Q: How does a binder grip a surface where charged side chains, which favor water, lie among hydrophobic ones and exposed loop backbone? That is the problem at this site on a cupin type-1 domain-containing protein, and the binder is a nanobody.

Target sequence: MTVKHAAQVPEEPVSAGRGTTRQVLIGPDEAPNFAMRRFIMQPGGGMPAHTNTVEHEQYVLRGRARIGIGDRVVEVQRDDVVYIPAGTPHWYEVMGDEPFEFICVVPNRPDRVELVDRPAT

Starting nanobody: EVQLVESGGGLVQPGGSLRLSCAASGFRIRNSFMSWVRQAPGKGLEWIGRIDYDGSTYYNPSLKSLVTISRDNSKNTLYLQMNSLRAEDTATYYCAKLYVDENVGDLGIDSIAYWGQGTTVTVSS

The predicted pose of the binder on its target:
């Protein structure tokens, strides 16, 4: 059993991101099937287009962002939920002057991340 | 399949210059973190530097004045320009593709996912 305050979990910079940090809130050492992470992207920040070999389920906590998922671009805000299928290119661009934060749940399976070109319009 | 093939090594006189090439296939270097590493005979691996997907470069401070990393995305080729070479620069030079991870830290030798075969540079009078 694990109960902890998220503020106590270290933020670690994400090397591929711009102004992006991650907290591993509940990791593979604590739970067998899923990892729960919190991503924090500063204004002007984001993530380049990339794919993962695992799917993502995301819940937006704060802020606004434009995100690409496959060939679609949508704007998301607090209380939006996002599903990203495995292998689907996705990217993030923070909007406004407030940090963009979301919970990201992934299965505890090997993940391979590849940067890709943004899909053309 | 990821492949990295270095070329351009050989014998060079002290004070000379050399440009190494690394032809990449199976992925696009424009979307990659790429690095050069060298190993002198009988020595451990020495990180030279890297070029990030956005074109930013980072170098081992002890080698910064000697080397320049660049790429040609249209040819999917990474380059290492070396100048003012000395005998201690004699080594096998490796091209490397780094993995991308959500975790962070300095992107160094421990982040290498794929290695080339290496090309040998000998600096000798």
């Amino acid at each position: 059993m694990t109960v902890k305050h998220a503020a106590q979990v270290p933020e670690e910079p994400v090397s591929a991101g711009r102004g992006t940090t991650r907290q591993v809130l509940i990791g593979p050492d604590e739970a067998p099937n899923f990892a729960m992470r919190r991503f924090i992207m500063q204004p002007g920040g984001g993530m380049p287009a990339h794919t993962n070999t695992v799917e993502h389920e995301q819940y937006v906590l704060r802020g606004r962002a434009r995100i690409g998922i496959g060939d679609r671009v949508v704007e998301v805000q607090r209380d939006d939920v996002v599903y990203i299928p495995a292998g689907t290119p996705h990217w993030y661009e923070v909007m406004g002057d407030e940090p963009f934060e979301f919970i990201c749940v992934v299965p505890n399976r090997p993940d391979r991340v590849e940067l890709v070109d943004r899909p053309a319009t | 399949e990821v492949q990295l093939v270095e070329s351009g090594g050989g014998l060079v006189q002290p004070g000379g210059s050399l440009r190494l090439s690394c032809a990449a296939s199976g992925f696009r270097i424009r979307n990659s973190f790429m690095s050069w590493v060298r190993q002198a005979p009988g020595k451990g691996l020495e990180w030279i530097g890297r070029i990030d997907y956005d074109g930013s470069t980072y170098y081992n401070p002890s080698l910064k004045s000697l080397v320049t990393i660049s790429r040609d995305n249209s040819k999917n080729t990474l380059y290492l320009q070396m100048n003012s070479l000395r005998a201690e620069d004699t080594a096998t030079y490796y091209c490397a593709k780094l993995y991308v991870d959500e975790n962070v830290g300095d992107l160094g030798i421990d982040s290498i996912a794929y290695w080339g075969q290496g090309t040998t540079v000998t600096v000798s009078s």

A: It has to make up for the water it displaces by matching shape, charge and hydrogen bonds. Structures and outcomes here are computed, not measured, with each binding change reflecting how a model rates that variant's interface. Numbering is sequential along each chain and follows no antibody scheme. Each design is compared with its parent, the best design so far.

Q: What comes of R30H + V104I, in CDR1 and CDR3?

A: Predicted binding is weaker, so the start remains the parent. Neither nanobody can be placed reliably on the target, leaving no contacts to explain the difference.

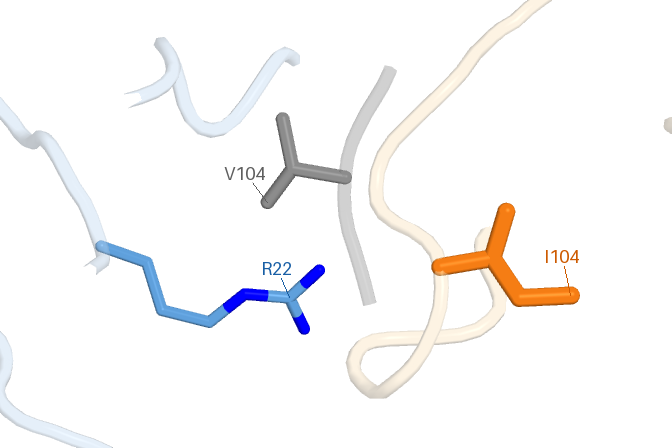
V104I near target Arg22, with the old binder laid onto the new pose; close-ups show the old side chain gray, the new one orange and target residues blue. Throughout, dashed lines are the polar contacts of just the one model drawn; the text counts only contacts that most of the models share.

Q: What about A113D in CDR3?

A: It strengthens predicted binding and becomes the parent. The nanobody now takes a defined position, with its Asp113 forming a salt bridge to target Arg112. Alanine has no charge to offer, so the new carboxylate plausibly helps anchor the loop.

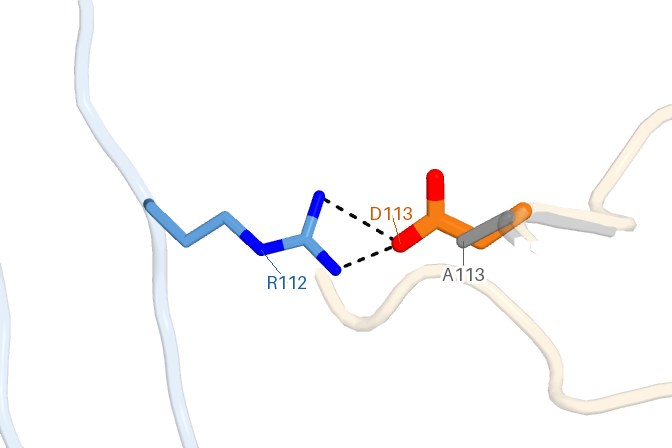
A113D with target Arg112.

Q: How does Y53V fare in CDR2?

A: Predicted binding weakens, and tyrosine stays. In the parent, Tyr53 hydrogen-bonds to the backbone of target Ala16 and rests against target Ala16, Pro48 and Leu115. With valine, the binding arrangement is uncertain. Its short side chain probably cannot span that patch, and it has no hydrogen-bond donor.

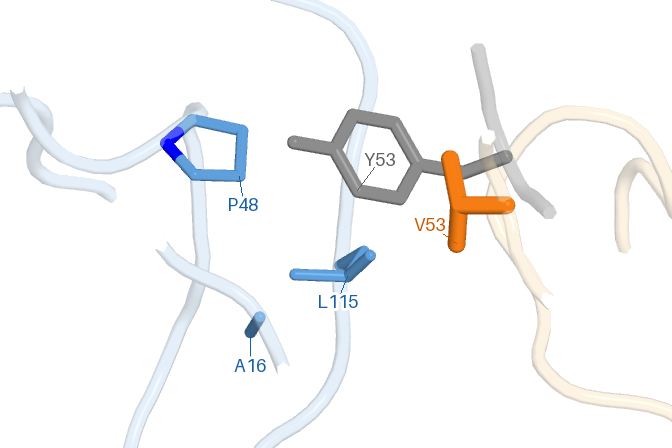
Y53V with target Ala16, Pro48 and Leu115.

Q: And D113I?

A: This design is predicted to bind more weakly, so the binder keeps Asp113. Isoleucine cannot form the salt bridge to target Arg112, and the placement becomes unreliable, as it is with alanine. Together, the three residues suggest that negative charge is what helps here.

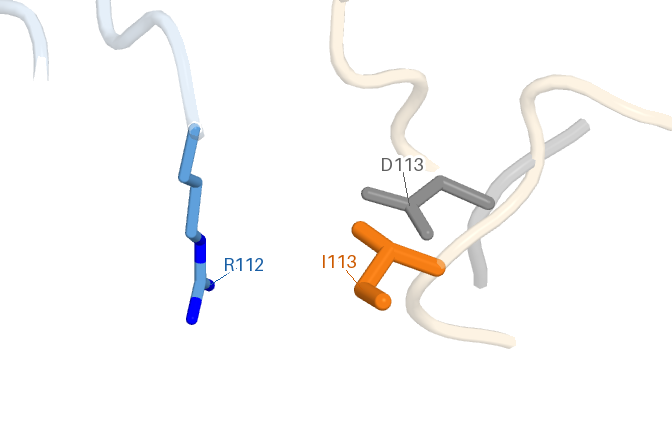
D113I beside target Arg112.

Q: What does N103L do in CDR3?

A: It gives weaker predicted binding and is dropped. The parent's Asn103 lies against target Arg22 and hydrogen-bonds to it, while the variant has no dependable pose. Leucine is of similar size but lacks the amide, so the lost polar contact may be responsible.

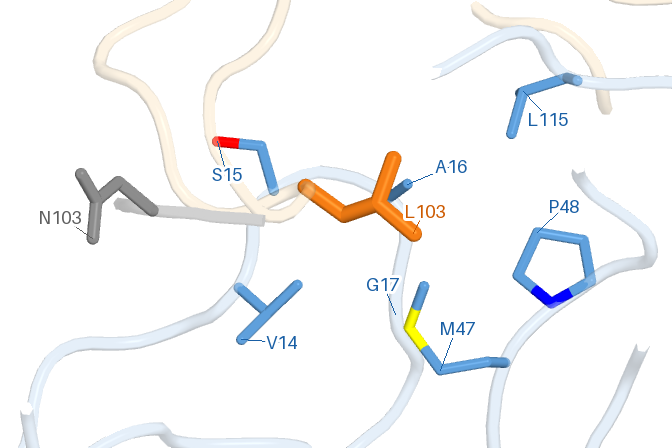
N103L laid onto the parent's pose, with target Val14 to Gly17, Met47, Pro48 and Leu115.

Q: Suppose CDR3 takes L107I + I112D?

A: Predicted binding is weaker, and neither edit is kept. Binder Leu107 touches target Ser15 in the parent, whereas binder Ile112 has no consistent target contact. The variant's position is unresolved. Altered branching or the added charge could disturb the loop, but their effects cannot be separated.

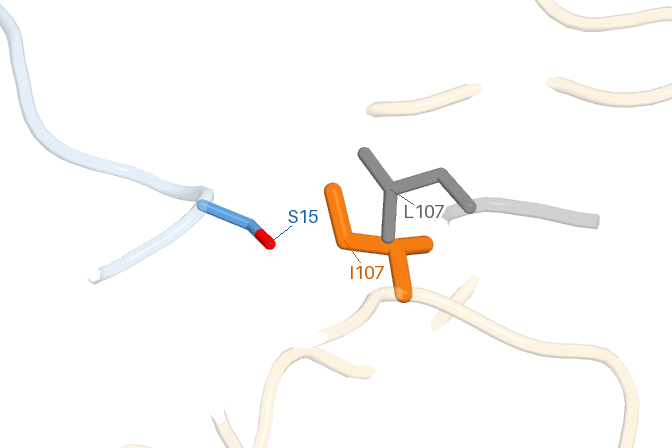
L107I beside target Ser15.

Q: What happens with Y53W + N103Y?

A: Predicted binding is stronger, and both edits enter the parent. Binder Trp53 keeps tyrosine's packing against target Ala16, Pro48 and Leu115, adds Gly17, and hydrogen-bonds to the target backbone at Ser15 instead of Ala16. Binder Tyr103 gives up asparagine's bond to target Arg22 and leans on target Pro28. Target Ser15 also changes partners, losing binder Gly105 and Leu107 and gaining binder Phe33. The broader indole may cover its patch better, though neither edit can take the credit alone.

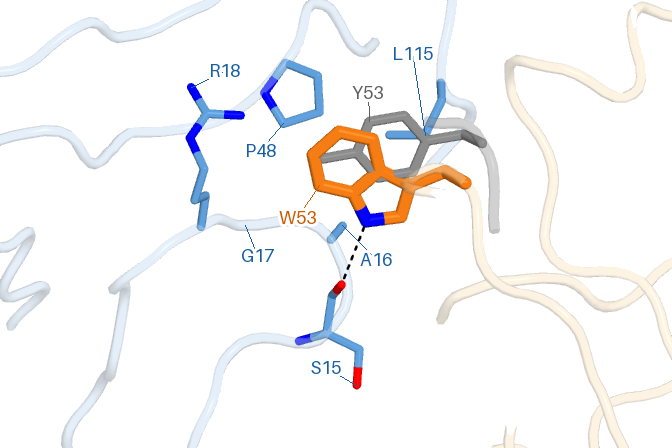
Y53W with target Ser15 to Arg18, Pro48 and Leu115.

Q: How about N31R + Y103T, in CDR1 and CDR3?

A: The pair weakens predicted binding, so the parent stands. Binder Arg31 turns asparagine's hydrogen bond with target Asp117 into a salt bridge and still meets target Leu115, but loses Val116. Meanwhile, binder Arg28 loses its own bridge to that aspartate, so one salt bridge seems merely to replace another. Binder Thr103 leaves target Pro28 and only grazes target Arg22. Either edit could account for the decline.

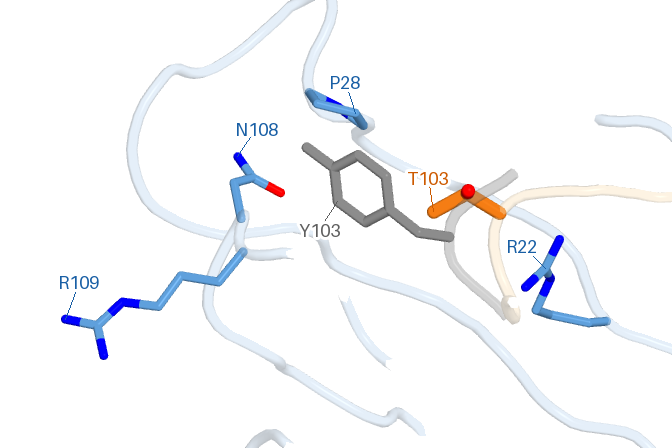
Y103T with target Arg22, Pro28, Asn108 and Arg109.

Q: What is the effect of K97V, at the base of CDR3?

A: Predicted binding is far weaker, and lysine is retained. The parent's Lys97 forms a salt bridge with target Glu114, although it also sits near the positive target Arg112. Valine removes both the attraction and the repulsion, and no convincing pose remains. The lost bridge may matter, or lysine may help shape the loop.

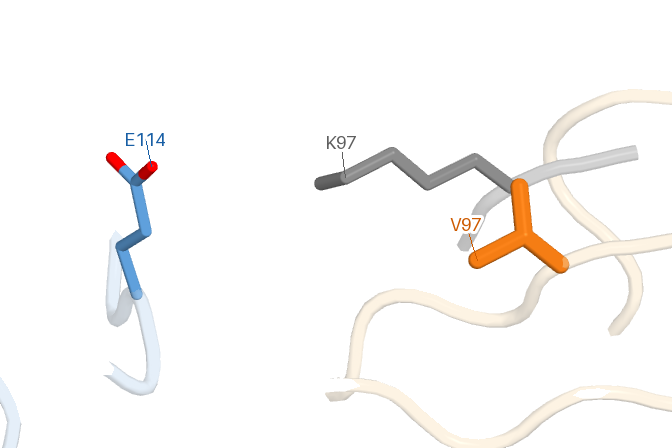
K97V with target Glu114.

Q: And Y103L?

A: Much weaker binding is predicted, so the parent is unchanged. Its Tyr103 rests on target Pro28, whereas the leucine variant cannot be placed with confidence. Leucine now trails both asparagine and tyrosine, suggesting that hydrophobicity alone does not serve this position.

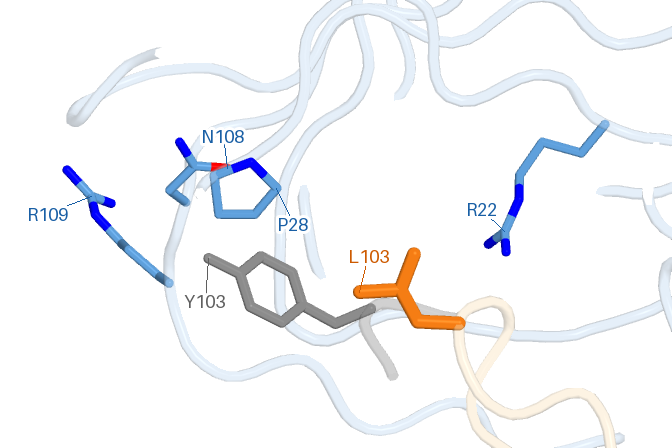
Y103L with target Arg22, Pro28, Asn108 and Arg109.

Q: Where does N31W + E102T lead?

A: To far weaker predicted binding, and both edits are discarded. In the parent's CDR3, Glu102 forms a salt bridge with target Arg37 and a backbone hydrogen bond to target Arg22, despite the negative target Asp111 nearby. Threonine cannot supply that bridge. Tryptophan also adds considerable bulk where binder Asn31 fits against target Leu115, Val116 and Asp117. Either could be costly, and the variant offers no trustworthy pose to examine.

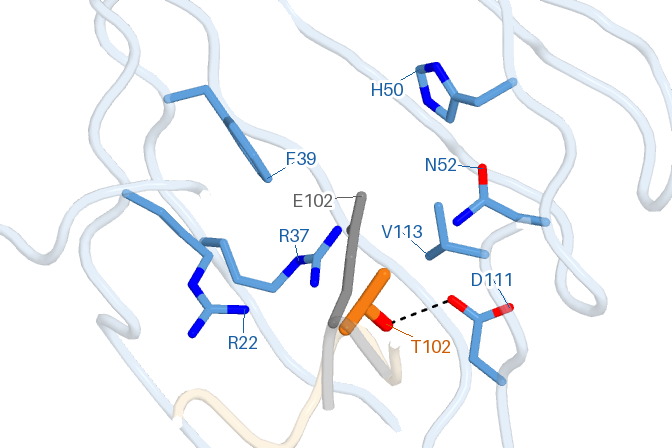
E102T with target Arg22, Arg37, Phe39, His50, Asn52, Asp111 and Val113.

Q: What does N31L give?

A: Stronger predicted binding, making this the parent. Binder Leu31 loses the hydrogen bond to target Asp117 but stays against target Leu115 and Val116, hydrophobic neighbors that probably suit it better than they suit an amide. Elsewhere, like-charge pairings ease between binder Lys97 and target Arg112, and between binder Asp113 and target Glu114. Binder Lys97 also loses its bridge to target Glu114, so that bridge alone is a doubtful explanation for the K97V result.

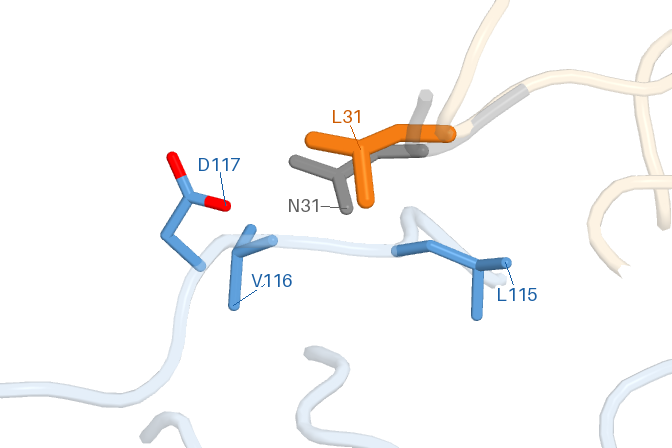
N31L with target Leu115, Val116 and Asp117.

Q: How does CDR3 respond to V100T + L107S?

A: Predicted binding becomes much weaker, and neither edit carries forward. Binder Val100 packs against target Val113, and their backbones share a hydrogen bond. Thr100 still touches that residue, bonds to its backbone and also reaches target Leu115, while binder Ser107 loses leucine's faint contact with target Ser15.

The whole pose shifts, however. Binder Trp53 leaves target Gly17 and moves its hydrogen bond from Ser15 to Ala16. Target Arg112 loses the packing of binder Tyr99 and comes near binder Lys97. This rearrangement may cost more than is gained from a new salt bridge between binder Glu102 and target Arg22, but it cannot be assigned to one edit.

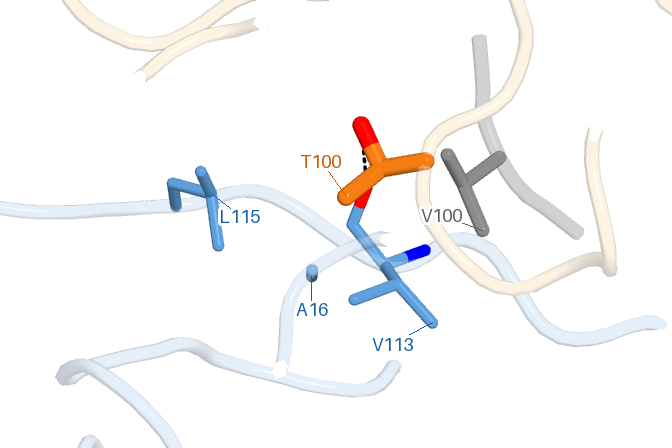
V100T with target Ala16, Val113 and Leu115.

Q: What about R28K + Y103N, in CDR1 and CDR3?

A: Binding is predicted to be stronger, and the parent takes both edits. Binder Lys28 preserves arginine's salt bridge to target Asp117. Binder Tyr103, which in the outgoing parent lies against target Pro28, Asn108, Arg109 and Pro110, gives way to an asparagine that hydrogen-bonds to target Arg37 and the backbone of target Arg109. Those bonds may suit this polar area better than ring packing does, although the lysine could also contribute. The gain comes despite binder Asp113 again approaching target Glu114.

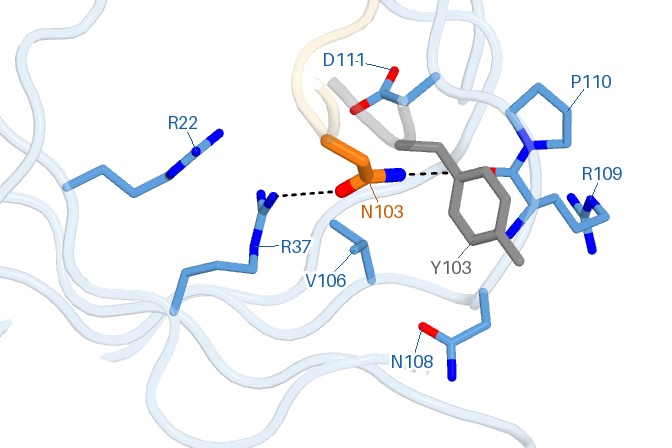
Y103N with target Arg22, Arg37, Val106 and Asn108 to Asp111.

Q: What if this parent takes L31N?

A: Predicted binding weakens, so leucine stays. Binder Asn31 regains the hydrogen bond to target Asp117 and still touches target Leu115 and Val116. Leucine is thus favored over asparagine in two backgrounds, perhaps because the extra bond does not repay the cost of stripping water from the amide.

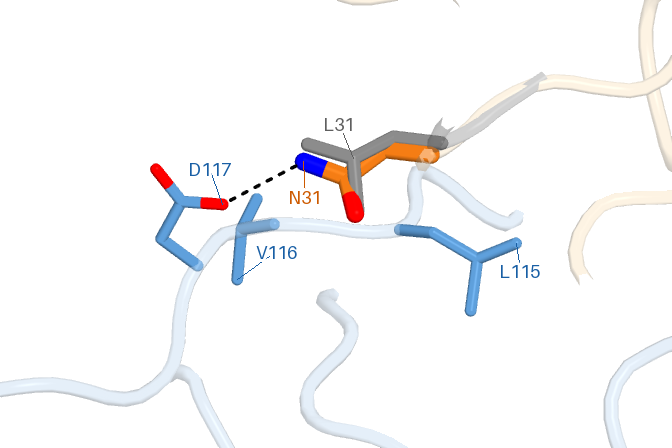
L31N with target Leu115, Val116 and Asp117.

Q: And L31D + F33Y, both in CDR1?

A: The prediction is far weaker binding, and the parent is kept. Its Leu31 sits against target Leu115 and Val116, and its Phe33 against target Ser15 and Ala16. The variant has no reliable placement. Aspartate would bring a negative charge beside hydrophobic residues and target Asp117, while tyrosine's hydroxyl might crowd the other contact. Either or both could be responsible.

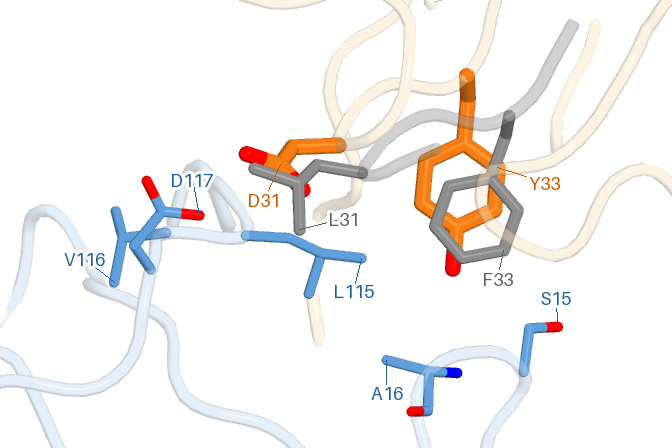
L31D + F33Y with target Ser15, Ala16, Leu115, Val116 and Asp117.

Q: Which design is best overall?

A: The one carrying R28K + N31L + Y53W + A113D, with binder position 103 back at its starting asparagine. Its predicted binding is far stronger than the start's, though the modelled interface is only moderately confident.

Its sequence: EVQLVESGGGLVQPGGSLRLSCAASGFKIRLSFMSWVRQAPGKGLEWIGRIDWDGSTYYNPSLKSLVTISRDNSKNTLYLQMNSLRAEDTATYYCAKLYVDENVGDLGIDSIDYWGQGTTVTVSS

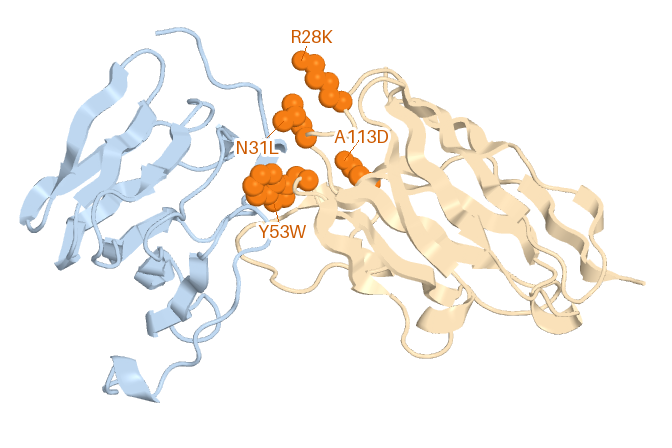
The whole final complex, with the target pale blue, the binder pale orange and side chains that differ from the start as orange spheres.

Q: So what does this target want from a binder?

A: In CDR1, the predictions favor leucine at 31 against target Leu115 and Val116, with positive side chains at 28 and 30 pairing with target Asp117. In CDR2, they favor a large aromatic hydrogen-bond donor at 53, reaching from the target's Ser15 loop to Pro48 and Leu115. Binder Phe33 rests on the same loop.

In CDR3, they favor aspartate at 113 for target Arg112, which binder Tyr99 also contacts. The best model pairs the backbones of binder Val100 and target Val113, bonds binder Asp101 and Glu102 to the backbone of target Asp111, and meets target Arg37 with both the acid of binder Glu102 and the amide of binder Asn103. Binder Lys97 is worth keeping, though its role is unclear.

Single edits argue against valine at binder position 53 or 97, leucine at 103, and alanine or isoleucine at 113. Paired edits suggest caution, less conclusively, with threonine at 100 or 102 and with charge or great bulk at 31. At that last position, the predictions prefer a hydrophobic fit to an extra hydrogen bond.